Interviewer: The target is ribosome-binding factor A from bacteria, possibly one domain of it, and the binder is a nanobody. Each chain is numbered straight along its sequence.

Target sequence: MYTRSDRIRKALIKEISDIIQRHVKDPRISGIVSVTDVEVSADYKYAKTYVSVFGTEEQKEQTLEALQDSTPYIRSEIGKRVRLRYTPEIEFIRDDSLERGSRITELIDKISRGEL

Starting nanobody: QVQLQESGGGLVQPGGSLRLSCIASGRTFDILTMGWFRQVPGKERTFVSGIDFIGDNTYYVNSVKGRFTISRDRAKNTVYLQMNSLKPEDTAVYYCAATAEGSPGYYWGQGTQVTVSS

Backbone model:
């Protein structure tokens, strides 16, 4: 089912991805950033933006810190690109299969941790 | 919703070359990145190389720069890792990985063994 919420989610994924890759120039962004999902609150005031980072653990940590520091800039760019009554506050969350449970298969989660 | 299939692993002498392939199937339009990790028994899986699908930017861990080249064939949804000047330290199971819109975490292939030994 395609709701207005689903369309806004997809638009935010696309626009946030473009902003990060093309417009955020922080050198701490040293891994490959994928915006895999955006959860927008019912009132559209907040958006949890899930990111996966391909890189070493240090690159992942540095990249997440840089993204969090860039949220005011990213929010401003979203406001120019996506027509919403409110531009949501942005929180970046590292998308780690461990934190999300088993929407991803349990076997893949164990492999990701090296427990095999 | 994405399935990954690796191929191209094998046994090779030091200094030799291998080319790994990873074919994606399923909802491939949603793929945002693809890349390679490797794992030595008893160690955690570590990043090797990746490519983003928006800008075709490529990334490498320092230990493989200049020796490994990642590329893709957009028409076939396939990513390649050309591995040259192989060293015994490159011996590992190589896993293809992908991220996709709307799916938290990584998709993984089954892995392909690369063994560099005389």
């Amino acid at each position: 089912m395609y709701t207005r919420s689903d369309r806004i989610r997809k638009a935010l994924i696309k626009e946030i991805s473009d902003i990060i890759q093309r417009h955020v120039k922080d050198p701490r962004i040293s891994g490959i950033v994928s915006v895999t999902d955006v959860e927008v609150s019912a009132d559209y005031k907040y958006a949890k933006t899930y990111v996966s980072v391909f890189g070493t653990e240090e690159q992942k940590e540095q990249t997440l810190e840089a993204l969090q520091d860039s949220t005011p800039y990213i929010r401003s760019e979203i406001g120019k690109r996506v027509r919403l009554r409110y531009t949501p506050e942005i929180e970046f969350i590292r998308d780690d299969s461990l934190e999300r449970g088993s929407r991803i298969t349990e076997l893949i989660d164990k492999i990701s941790r090296g427990e095999l | 919703q994405v399935q990954l299939q690796e191929s191209g692993g094998g046994l090779v002498q030091p200094g030799g070359s291998l080319r790994l392939s990873c074919i994606a199937s399923g909802r491939t339009f949603d793929i945002l990145t693809m890349g390679w990790f490797r794992q030595v028994p008893g160690k955690e899986r570590t990043f090797v190389s990746g490519i983003d699908f928006i800008g075709d930017n490529t990334y490498y861990v320092n230990s493989v720069k200049g020796r490994f080249t990642i590329s893709r064939d957009r028409a076939k949804n396939t990513v390649y890792l050309q591995m040259n000047s192989l060293k015994p330290e490159d011996t590992a199971v190589y896993y293809c990985a992908a991220t996709a819109e709307g799916s938290p975490g990584y998709y993984w292939g089954q892995g392909t063994q690369v063994t560099v030994s005389s």

Designer: An interface score computed by a structure prediction model underlies every effect described here; the structures are modelled too, and nothing is measured.

Interviewer: The first design carries Asp52Tyr + Ala100Val. What do the old residues do?

Designer: Asp52, in CDR2, packs on the target's Gln21. Ala100, in CDR3, only grazes the target's Thr36. The design is superior by the score and becomes the template. Tyr52 still packs on Gln21, adds Ile32, and its side chain hydrogen-bonds to the backbone of Val33. Val100 touches no more than Ala100 did, and Thr33 gives up its packing on Phe54. The likely reason is size: a broad aromatic ring covers more of the target than a short acid.

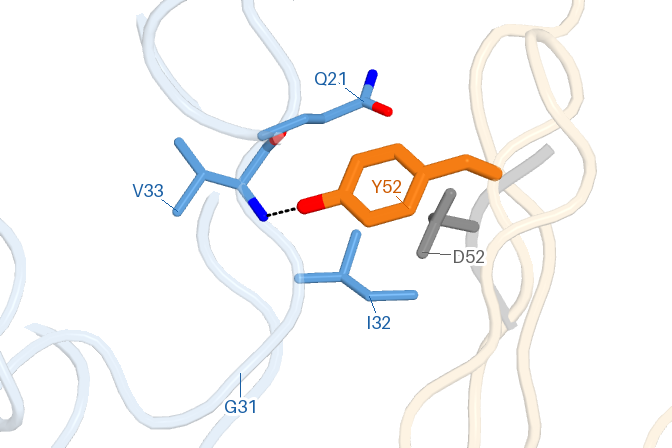
Asp52Tyr on the binder, with the old side chain in gray, the new one in orange, and target residues Gln21, Gly31, Ile32 and Val33 in blue. Each close-up shows one of several predicted models, with close polar atoms joined by dashes; the text follows the consensus of the predictions, so the two can differ.

Interviewer: Next comes Ile51Thr + Tyr52Ser + Gly102Ile. What is at stake?

Designer: In CDR2, Ile51 lightly touches the target's Ile32, while Tyr52 holds the contacts just described. In CDR3, Gly102 pairs backbone to backbone with the target's Thr36. This design is far inferior by the score, so the template stays. The model finds no placement it trusts, which leaves no new contacts to read. Serine is too small to replace the tyrosine's packing, which may contribute, but three edits arrive together and none can be singled out.

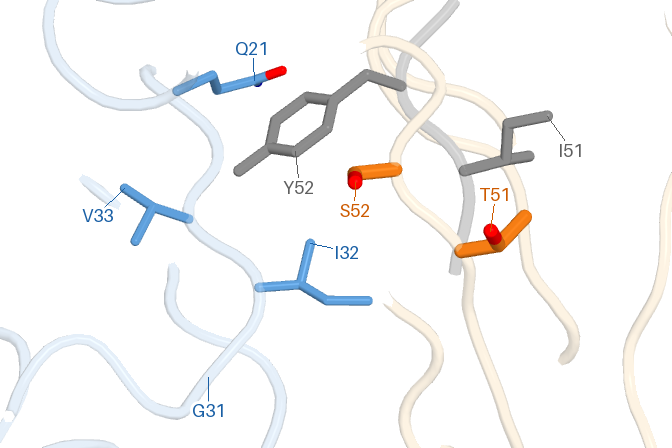
Tyr52Ser and Ile51Thr on the binder, near target residues Gln21, Gly31, Ile32 and Val33.

Interviewer: Then Thr99Ala + Tyr106His, both in CDR3. What do the originals hold?

Designer: Thr99 hydrogen-bonds to the target's Ser34 and packs on Ser34 and Phe54. Tyr106 packs on Ser52 and Phe54, and its side chain hydrogen-bonds to the backbone of Val53. The pair is predicted to boost binding, and it is the new template. Ala99 makes only light contact with Ser34, Ser52 and Phe54. His106 keeps its packing on Phe54 and hydrogen-bonds to Ser52. Elsewhere, Leu32 now packs on Ser34 and Asn57 on Gln21. Histidine is both aromatic and polar, which plausibly suits a spot between a phenylalanine and a serine.

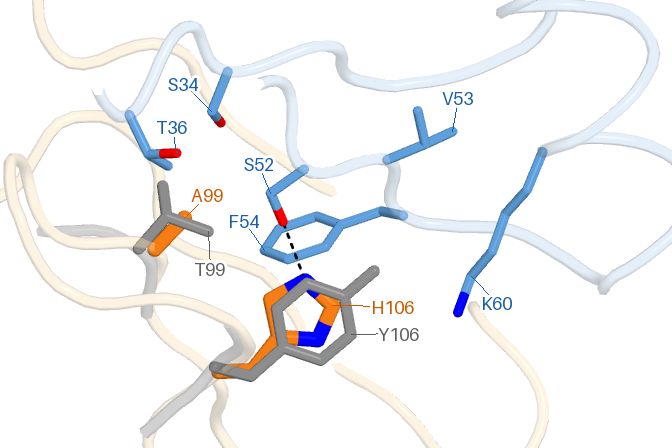
Tyr106His and Thr99Ala on the binder, with target residues Ser34, Thr36, Ser52, Val53, Phe54 and Lys60.

Interviewer: Asn57Lys + Tyr59Thr + Ser103Leu follows. Where do these sit?

Designer: Asn57 and Tyr59 are in CDR2. Asn57 packs on and hydrogen-bonds to the target's Gln21; Tyr59 packs on Ser30, Gly31 and Ile32. Ser103, in CDR3, lightly touches Thr36 and Asp95. The design is inferior by the score, and the template holds. Lys57 stays on Gln21, now bonding to its backbone, but Thr59 only brushes Gly31 and Ile32. Leu103 gains nothing, and neighboring Pro104 loses its packing on Asp95. A greasy leucine beside a charged aspartate is a plausible weak point, though the edits are not separated here.

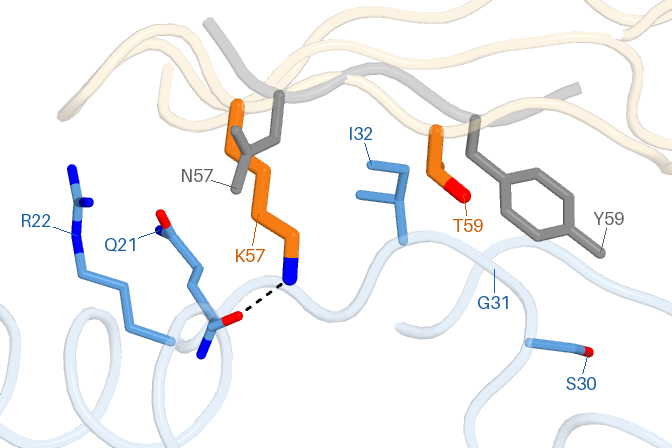
Tyr59Thr and Asn57Lys on the binder, near target residues Gln21, Arg22, Ser30, Gly31 and Ile32.

Interviewer: Tyr52Phe + Pro104Val now. The first edit removes just a hydroxyl?

Designer: Yes, the one that bonds to the backbone of the target's Val33, while the ring packs on Gln21 and Ile32. Pro104, in CDR3, packs on the target's Asp95. The design is predicted to diminish binding greatly, so the template is kept. Phe52 still packs on Gln21 and Ile32 but has no hydrogen bond. Val104 turns to the target's Arg100, Arg103 and Ile104. Leu32 loses Ser34, Asn57 its bond to Gln21, and Tyr59 its packing on Ser30. These scattered losses fit the drop, but do not say which edit causes them.

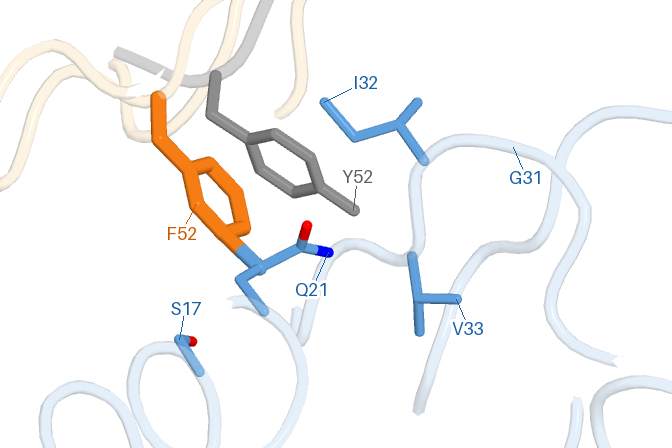
Tyr52Phe on the binder, with target residues Ser17, Gln21, Gly31, Ile32 and Val33.

Interviewer: What about Leu32Phe + Tyr59Arg?

Designer: Leu32, in CDR1, packs on the target's Ser34 and Thr36. Tyr59 lies over Ser30, Gly31 and Ile32. By the score this design is far inferior, and the template does not change. No dependable pose emerges, so the new contacts are unknown. Arginine brings a charge to a place where tyrosine was packing on greasy Ile32, a likely handicap, but the bulkier Phe32 could be equally to blame.

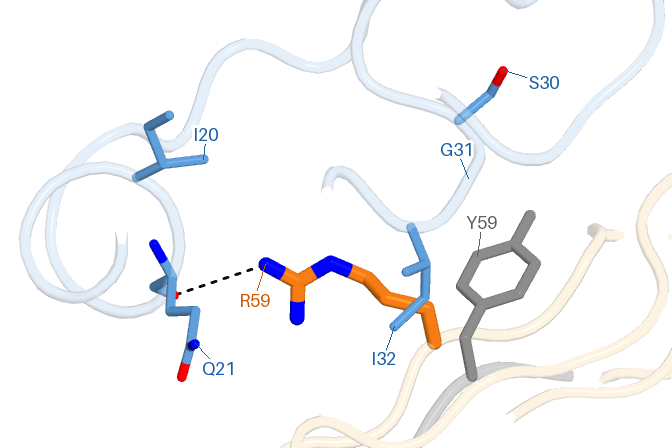
Tyr59Arg on the binder, with target residues Ile20, Gln21, Ser30, Gly31 and Ile32.

Interviewer: Gly50Phe + Tyr52Leu is another CDR2 pair. What does Gly50 do?

Designer: Very little: it just touches the target's Ile32, while Tyr52 does the packing and hydrogen bonding nearby. The score falls a long way, and the template carries on. The model again cannot place the binder with confidence. Phenylalanine adds a large ring where glycine had no side chain at all, so crowding is a fair guess; Tyr52Leu also gives up the hydroxyl, and the two effects cannot be told apart.

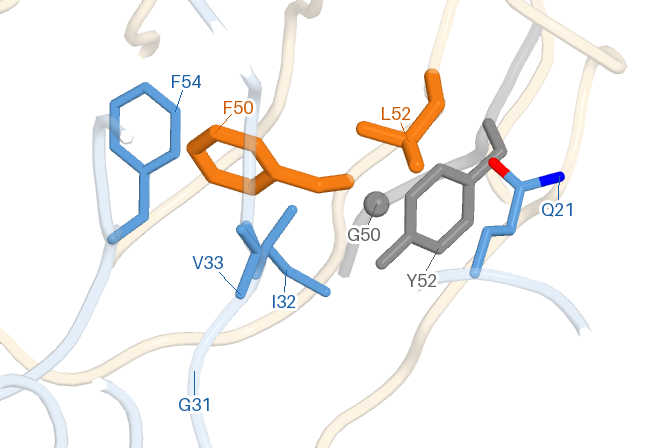
Tyr52Leu and Gly50Phe on the binder, near target residues Gln21, Gly31, Ile32, Val33 and Phe54.

Interviewer: And Gly50Asp + Tyr52Met + Gly105Gln?

Designer: Gly50 and Tyr52 have the roles already described. Gly105, in CDR3, uses its backbone to hydrogen-bond to the target's Asp95. The outcome is a design much inferior by the score, and the template remains. There is no reliable pose to interpret. One possible reason is that Asp50 puts a charge next to greasy Ile32, but all three positions change at once.

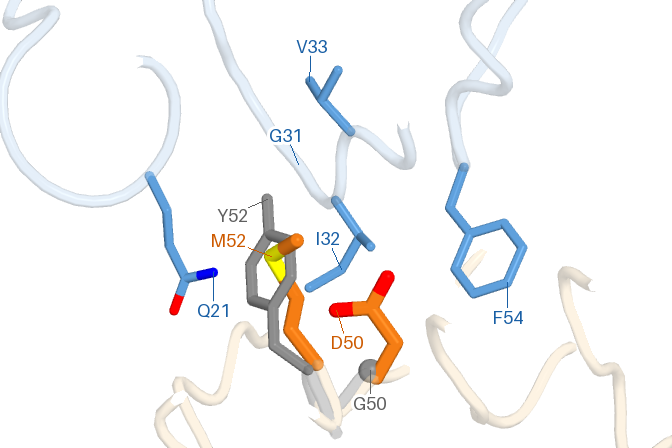
Tyr52Met and Gly50Asp, with the variant laid onto the template's pose, near target residues Gln21, Gly31, Ile32, Val33 and Phe54.

Interviewer: Leu32Val + Tyr59Ile + Gly105Arg touches three loops. What do they hold beforehand?

Designer: Leu32 packs on the target's Ser34 and Thr36, Tyr59 on Ser30, Gly31 and Ile32, and Gly105's backbone bonds to Asp95. Predicted binding diminishes sharply, and the template stands. The model commits to no pose. Valine and isoleucine are both smaller than what they replace, so lost packing may matter. Arg105 might be expected to attract Asp95, yet no benefit shows, and the contacts cannot explain why.

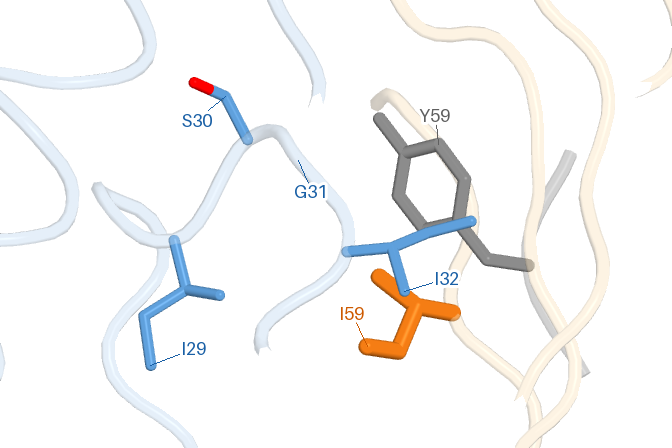
Tyr59Ile on the binder, with target residues Ile29, Ser30, Gly31 and Ile32.

Interviewer: Asn57Arg + Tyr59Thr returns to CDR2. How does it compare?

Designer: Asn57 starts out packed on and bonded to the target's Gln21, with Tyr59 over Ser30, Gly31 and Ile32. The design is inferior by the score, though not drastically, and the template is retained. Arg57 leaves Gln21 and packs on the target's Arg22. Thr59 finds no lasting contact. Leu32 loses Ser34, while Glu44 in the framework gains packing on Thr56. Two positive charges side by side probably repel, a reasonable explanation for part of the loss.

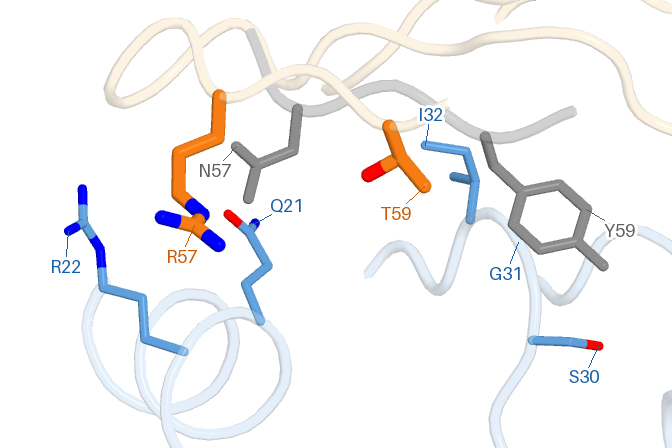
Asn57Arg and Tyr59Thr on the binder, near target residues Gln21, Arg22, Ser30, Gly31 and Ile32.

Interviewer: Now Thr33Ser + Asn57Lys + Tyr59Thr. Two of these have appeared together before.

Designer: They have, alongside Ser103Leu. Here the companion is Thr33, in CDR1, which packs on the target's Ile32 and hydrogen-bonds to Ser34. This design is superior by the score and takes over as the template. Ser33 keeps the bond to Ser34 and packs on Phe54. Thr59 packs on Gly31 and Ile32, and its side chain bonds to the backbone of Ser30. Lys57 makes only light contact with Gln21 and Ile32. Phe47 gains Gly55, Tyr52 gains Ser34, and Ala97 packs on Phe54. There are costs: Tyr52 loses its bond to Val33, and Glu101 its salt bridges with the target's Arg9 and Lys10. Perhaps the smaller side chains let the loops settle closer, but the three edits are not isolated.

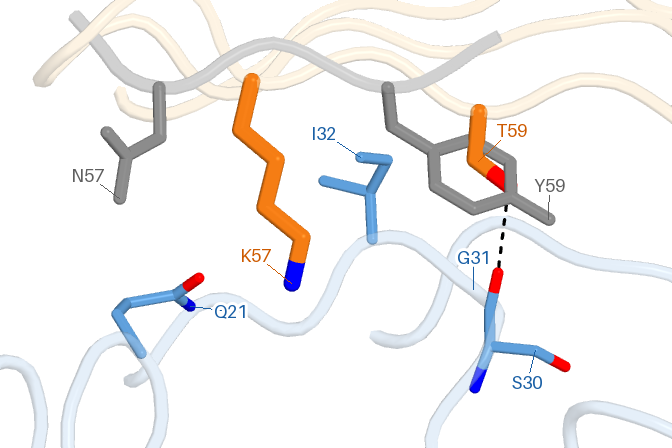
Tyr59Thr and Asn57Lys on the binder, with target residues Gln21, Ser30, Gly31 and Ile32.

Interviewer: On that template, what does Met34Val + Ala99Gln change?

Designer: Met34, in CDR1, lightly touches the target's Phe54, and Ala99 packs on it. The design is far inferior by the score, so the template stays put. Val34 has no steady contact, and Gln99 packs on Ser34 instead of Phe54. Ala97 also leaves Phe54, Leu32 loses Thr36, and Tyr52 loses Ser34. A new bond from Thr59 to the target's Gln59 does not compensate. A long polar glutamine probably fits poorly against greasy Phe54.

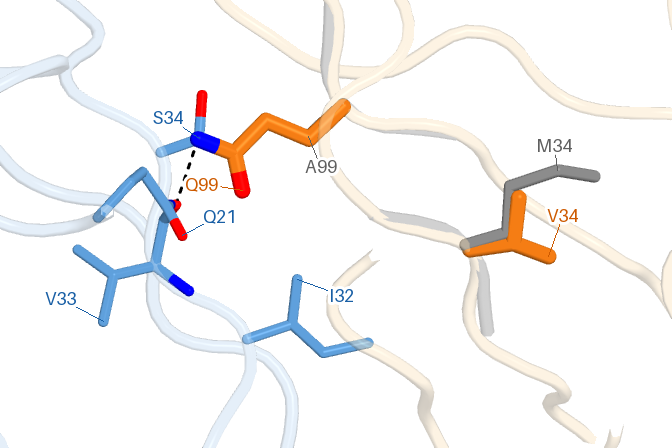
Ala99Gln and Met34Val, with the old binder laid onto the new pose, near target residues Gln21, Ile32, Val33 and Ser34.

Interviewer: Ser33Ile + Glu101Asp?

Designer: Ser33 bonds to the target's Ser34 and packs on Phe54; Glu101, in CDR3, just touches Ile13 and Thr36. Binding is predicted to diminish greatly, and the template is unchanged. Yet the new residues look busy: Ile33 packs on Ile32, Val33, Ser34 and Phe54, and Asp101 bonds to Ser17. The whole pose shifts, though. New hydrogen bonds form from Tyr52, Ile54 and Lys57, while Gly102 loses its backbone pairing with Thr36, Leu32 loses Thr36 and Tyr52 loses Ser34. The bulkier isoleucine may push the binder out of its earlier seat.

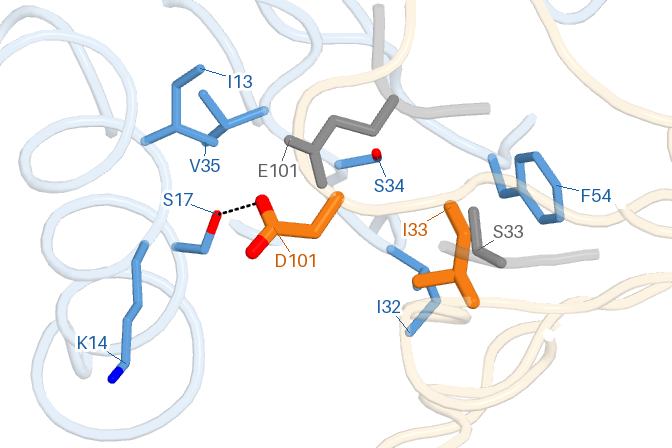
Ser33Ile and Glu101Asp on the binder, with target residues Ile13, Lys14, Ser17, Ile32, Ser34, Val35 and Phe54.

Interviewer: Next, Ser33Gly + Gly102Met + Ser103Glu.

Designer: Ser33 has the contacts just given, Gly102 pairs its backbone with the target's Thr36, and Ser103 skims Thr36 and Asp95. The result is far inferior by the score, leaving the template in place. The binder has no trustworthy placement. Glu103 would bring a negative charge near the target's negative Asp95, a plausible problem, but glycine at 33 also removes a hydrogen-bonding side chain.

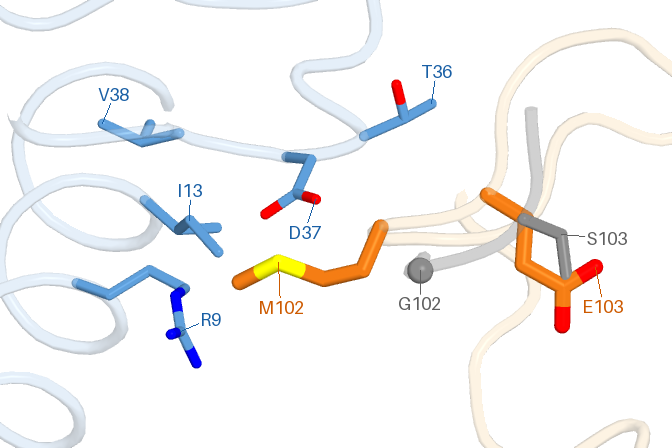
Gly102Met and Ser103Glu, with the variant laid onto the template's pose, near target residues Arg9, Ile13, Thr36, Asp37 and Val38.

Interviewer: Gly50Phe comes back with Ala99Ser + Ser103Lys. Does the new setting matter?

Designer: Gly50 still only touches the target's Ile32, Ala99 packs on Phe54, and Ser103 makes light contact with Thr36 and Asp95. The score drops heavily, and the template survives. Once more, the model offers no convincing pose. Phe50 has now appeared in two failing designs with different partners, which fits the idea of crowding without proving it.

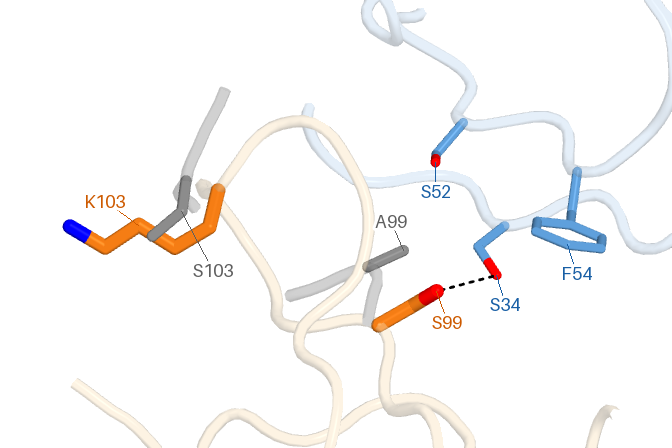
Ala99Ser and Ser103Lys on the binder, with target residues Ser34, Ser52 and Phe54.

Interviewer: Gly105Asp + His106Met, at the end of CDR3?

Designer: Gly105's backbone bonds to the target's Asp95. His106 bonds to Ser52 and packs on Ser52 and Phe54. This design is much inferior by the score, and the template persists. Asp105 loses the bond and merely brushes Arg100; Met106 keeps Phe54 but not Ser52. Ser33 and Ala97 leave Phe54, and Tyr52 leaves Ser34, despite a regained Tyr52 bond to Val33 and a Glu101 salt bridge with Lys10. Methionine cannot replace histidine's polar contact, and an acid near Asp95 is likely unwelcome.

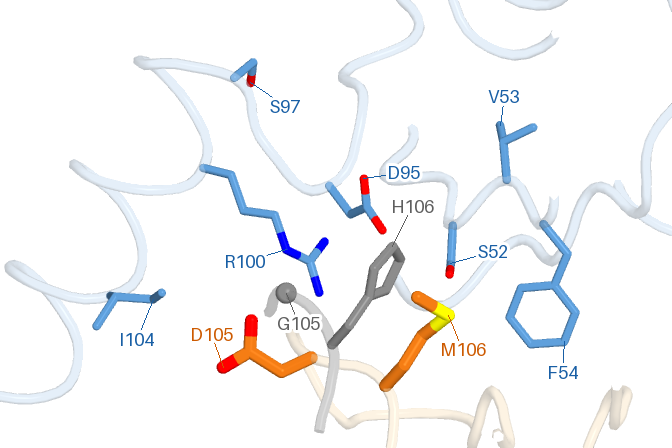
His106Met and Gly105Asp on the binder, near target residues Ser52, Val53, Phe54, Asp95, Ser97, Arg100 and Ile104.

Interviewer: Tyr52Asn + His106Ser shrinks two aromatic residues. What follows?

Designer: Tyr52 packs on the target's Gln21, Ile32 and Ser34, and His106 has the contacts just described. The score is essentially level, so the template is not replaced. Asn52 barely reaches Gln21 and Ile32, and Ser106 only grazes Ser52, Phe54 and Arg100. In return, Ser33's backbone bonds to Ser34, and Thr59 bonds to the target's Gln59. These new polar contacts may offset the lost packing.

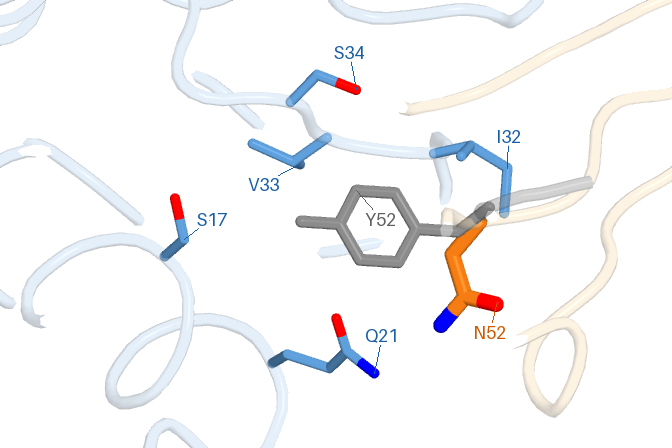
Tyr52Asn on the binder, with target residues Ser17, Gln21, Ile32, Val33 and Ser34.

Interviewer: And Tyr52Leu + Lys57Ile + Pro104Ile?

Designer: Tyr52 again covers Gln21, Ile32 and Ser34. Lys57 lightly touches Gln21 and Ile32, and Pro104 does the same with Asp95 and Arg100. The design is inferior by the score, and the template stays. Leu52 keeps Gln21 and Ile32 but loses Ser34. Ile57 packs on Gln21 and Arg22, while Ile104 has no steady contact. Greasy side chains beside polar and charged neighbors are a likely mismatch, though the three edits share the result.

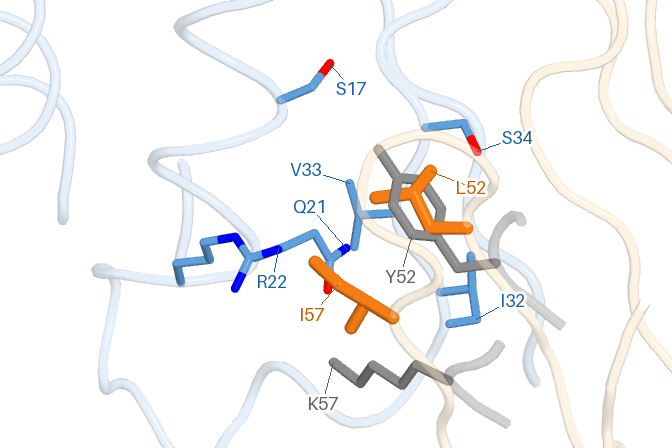
Tyr52Leu and Lys57Ile on the binder, near target residues Ser17, Gln21, Arg22, Ile32, Val33 and Ser34.

Interviewer: Which design is the overall best, then?

Designer: The one that introduces Thr33Ser + Asn57Lys + Tyr59Thr, on top of Asp52Tyr + Ala100Val and Thr99Ala + Tyr106His. It is far superior to the starting nanobody by the score, and its modelled interface is confident.

Final design: QVQLQESGGGLVQPGGSLRLSCIASGRTFDILSMGWFRQVPGKERTFVSGIYFIGDKTTYVNSVKGRFTISRDRAKNTVYLQMNSLKPEDTAVYYCAAAVEGSPGHYWGQGTQVTVSS

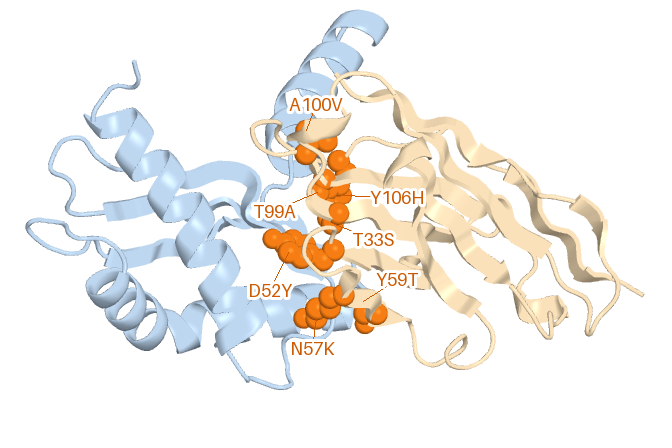
The whole final complex, with the target in pale blue, the binder in pale orange, and the side chains that differ from the start as orange spheres.

Interviewer: What does this target want from a binder?

Designer: The predictions favor a snug cover over the target's Phe54, built from Phe37, Phe47, Ala97 and Ala99. Position 99 seems to want something small and nonpolar: glutamine and serine both appear in failing designs, though never alone. Next to it, His106 serves Phe54 and Ser52 together. Serine there holds level when paired with Asn52, while methionine falls in company with Asp105.

Along the strand from Ile32 to Thr36, small polar side chains do well. Ser33 reaches Ser34, and Thr59 suits Ser30 to Ile32, but only in the right company: it wins with Ser33 and Lys57, and loses with Arg57 or with Lys57 and Leu103. Leu32 is worth keeping, since phenylalanine and valine both appear in failing designs. Tyr52 is a good cover for Gln21 and Ile32, yet the level result with asparagine suggests that it is not indispensable.

Glycines 50, 102 and 105 are best left alone. Every design that replaces one falls far behind, even if other edits share the blame. At 102 and 105, the backbone itself meets Thr36 and Asp95.

The things to avoid are extra positive charge beside the target's Arg22, added acid near Asp95, and bulk at position 33. A final caution: new contacts alone do not make a better design, as Ser33Ile + Glu101Asp shows when the binder shifts and its backbone pairing is lost.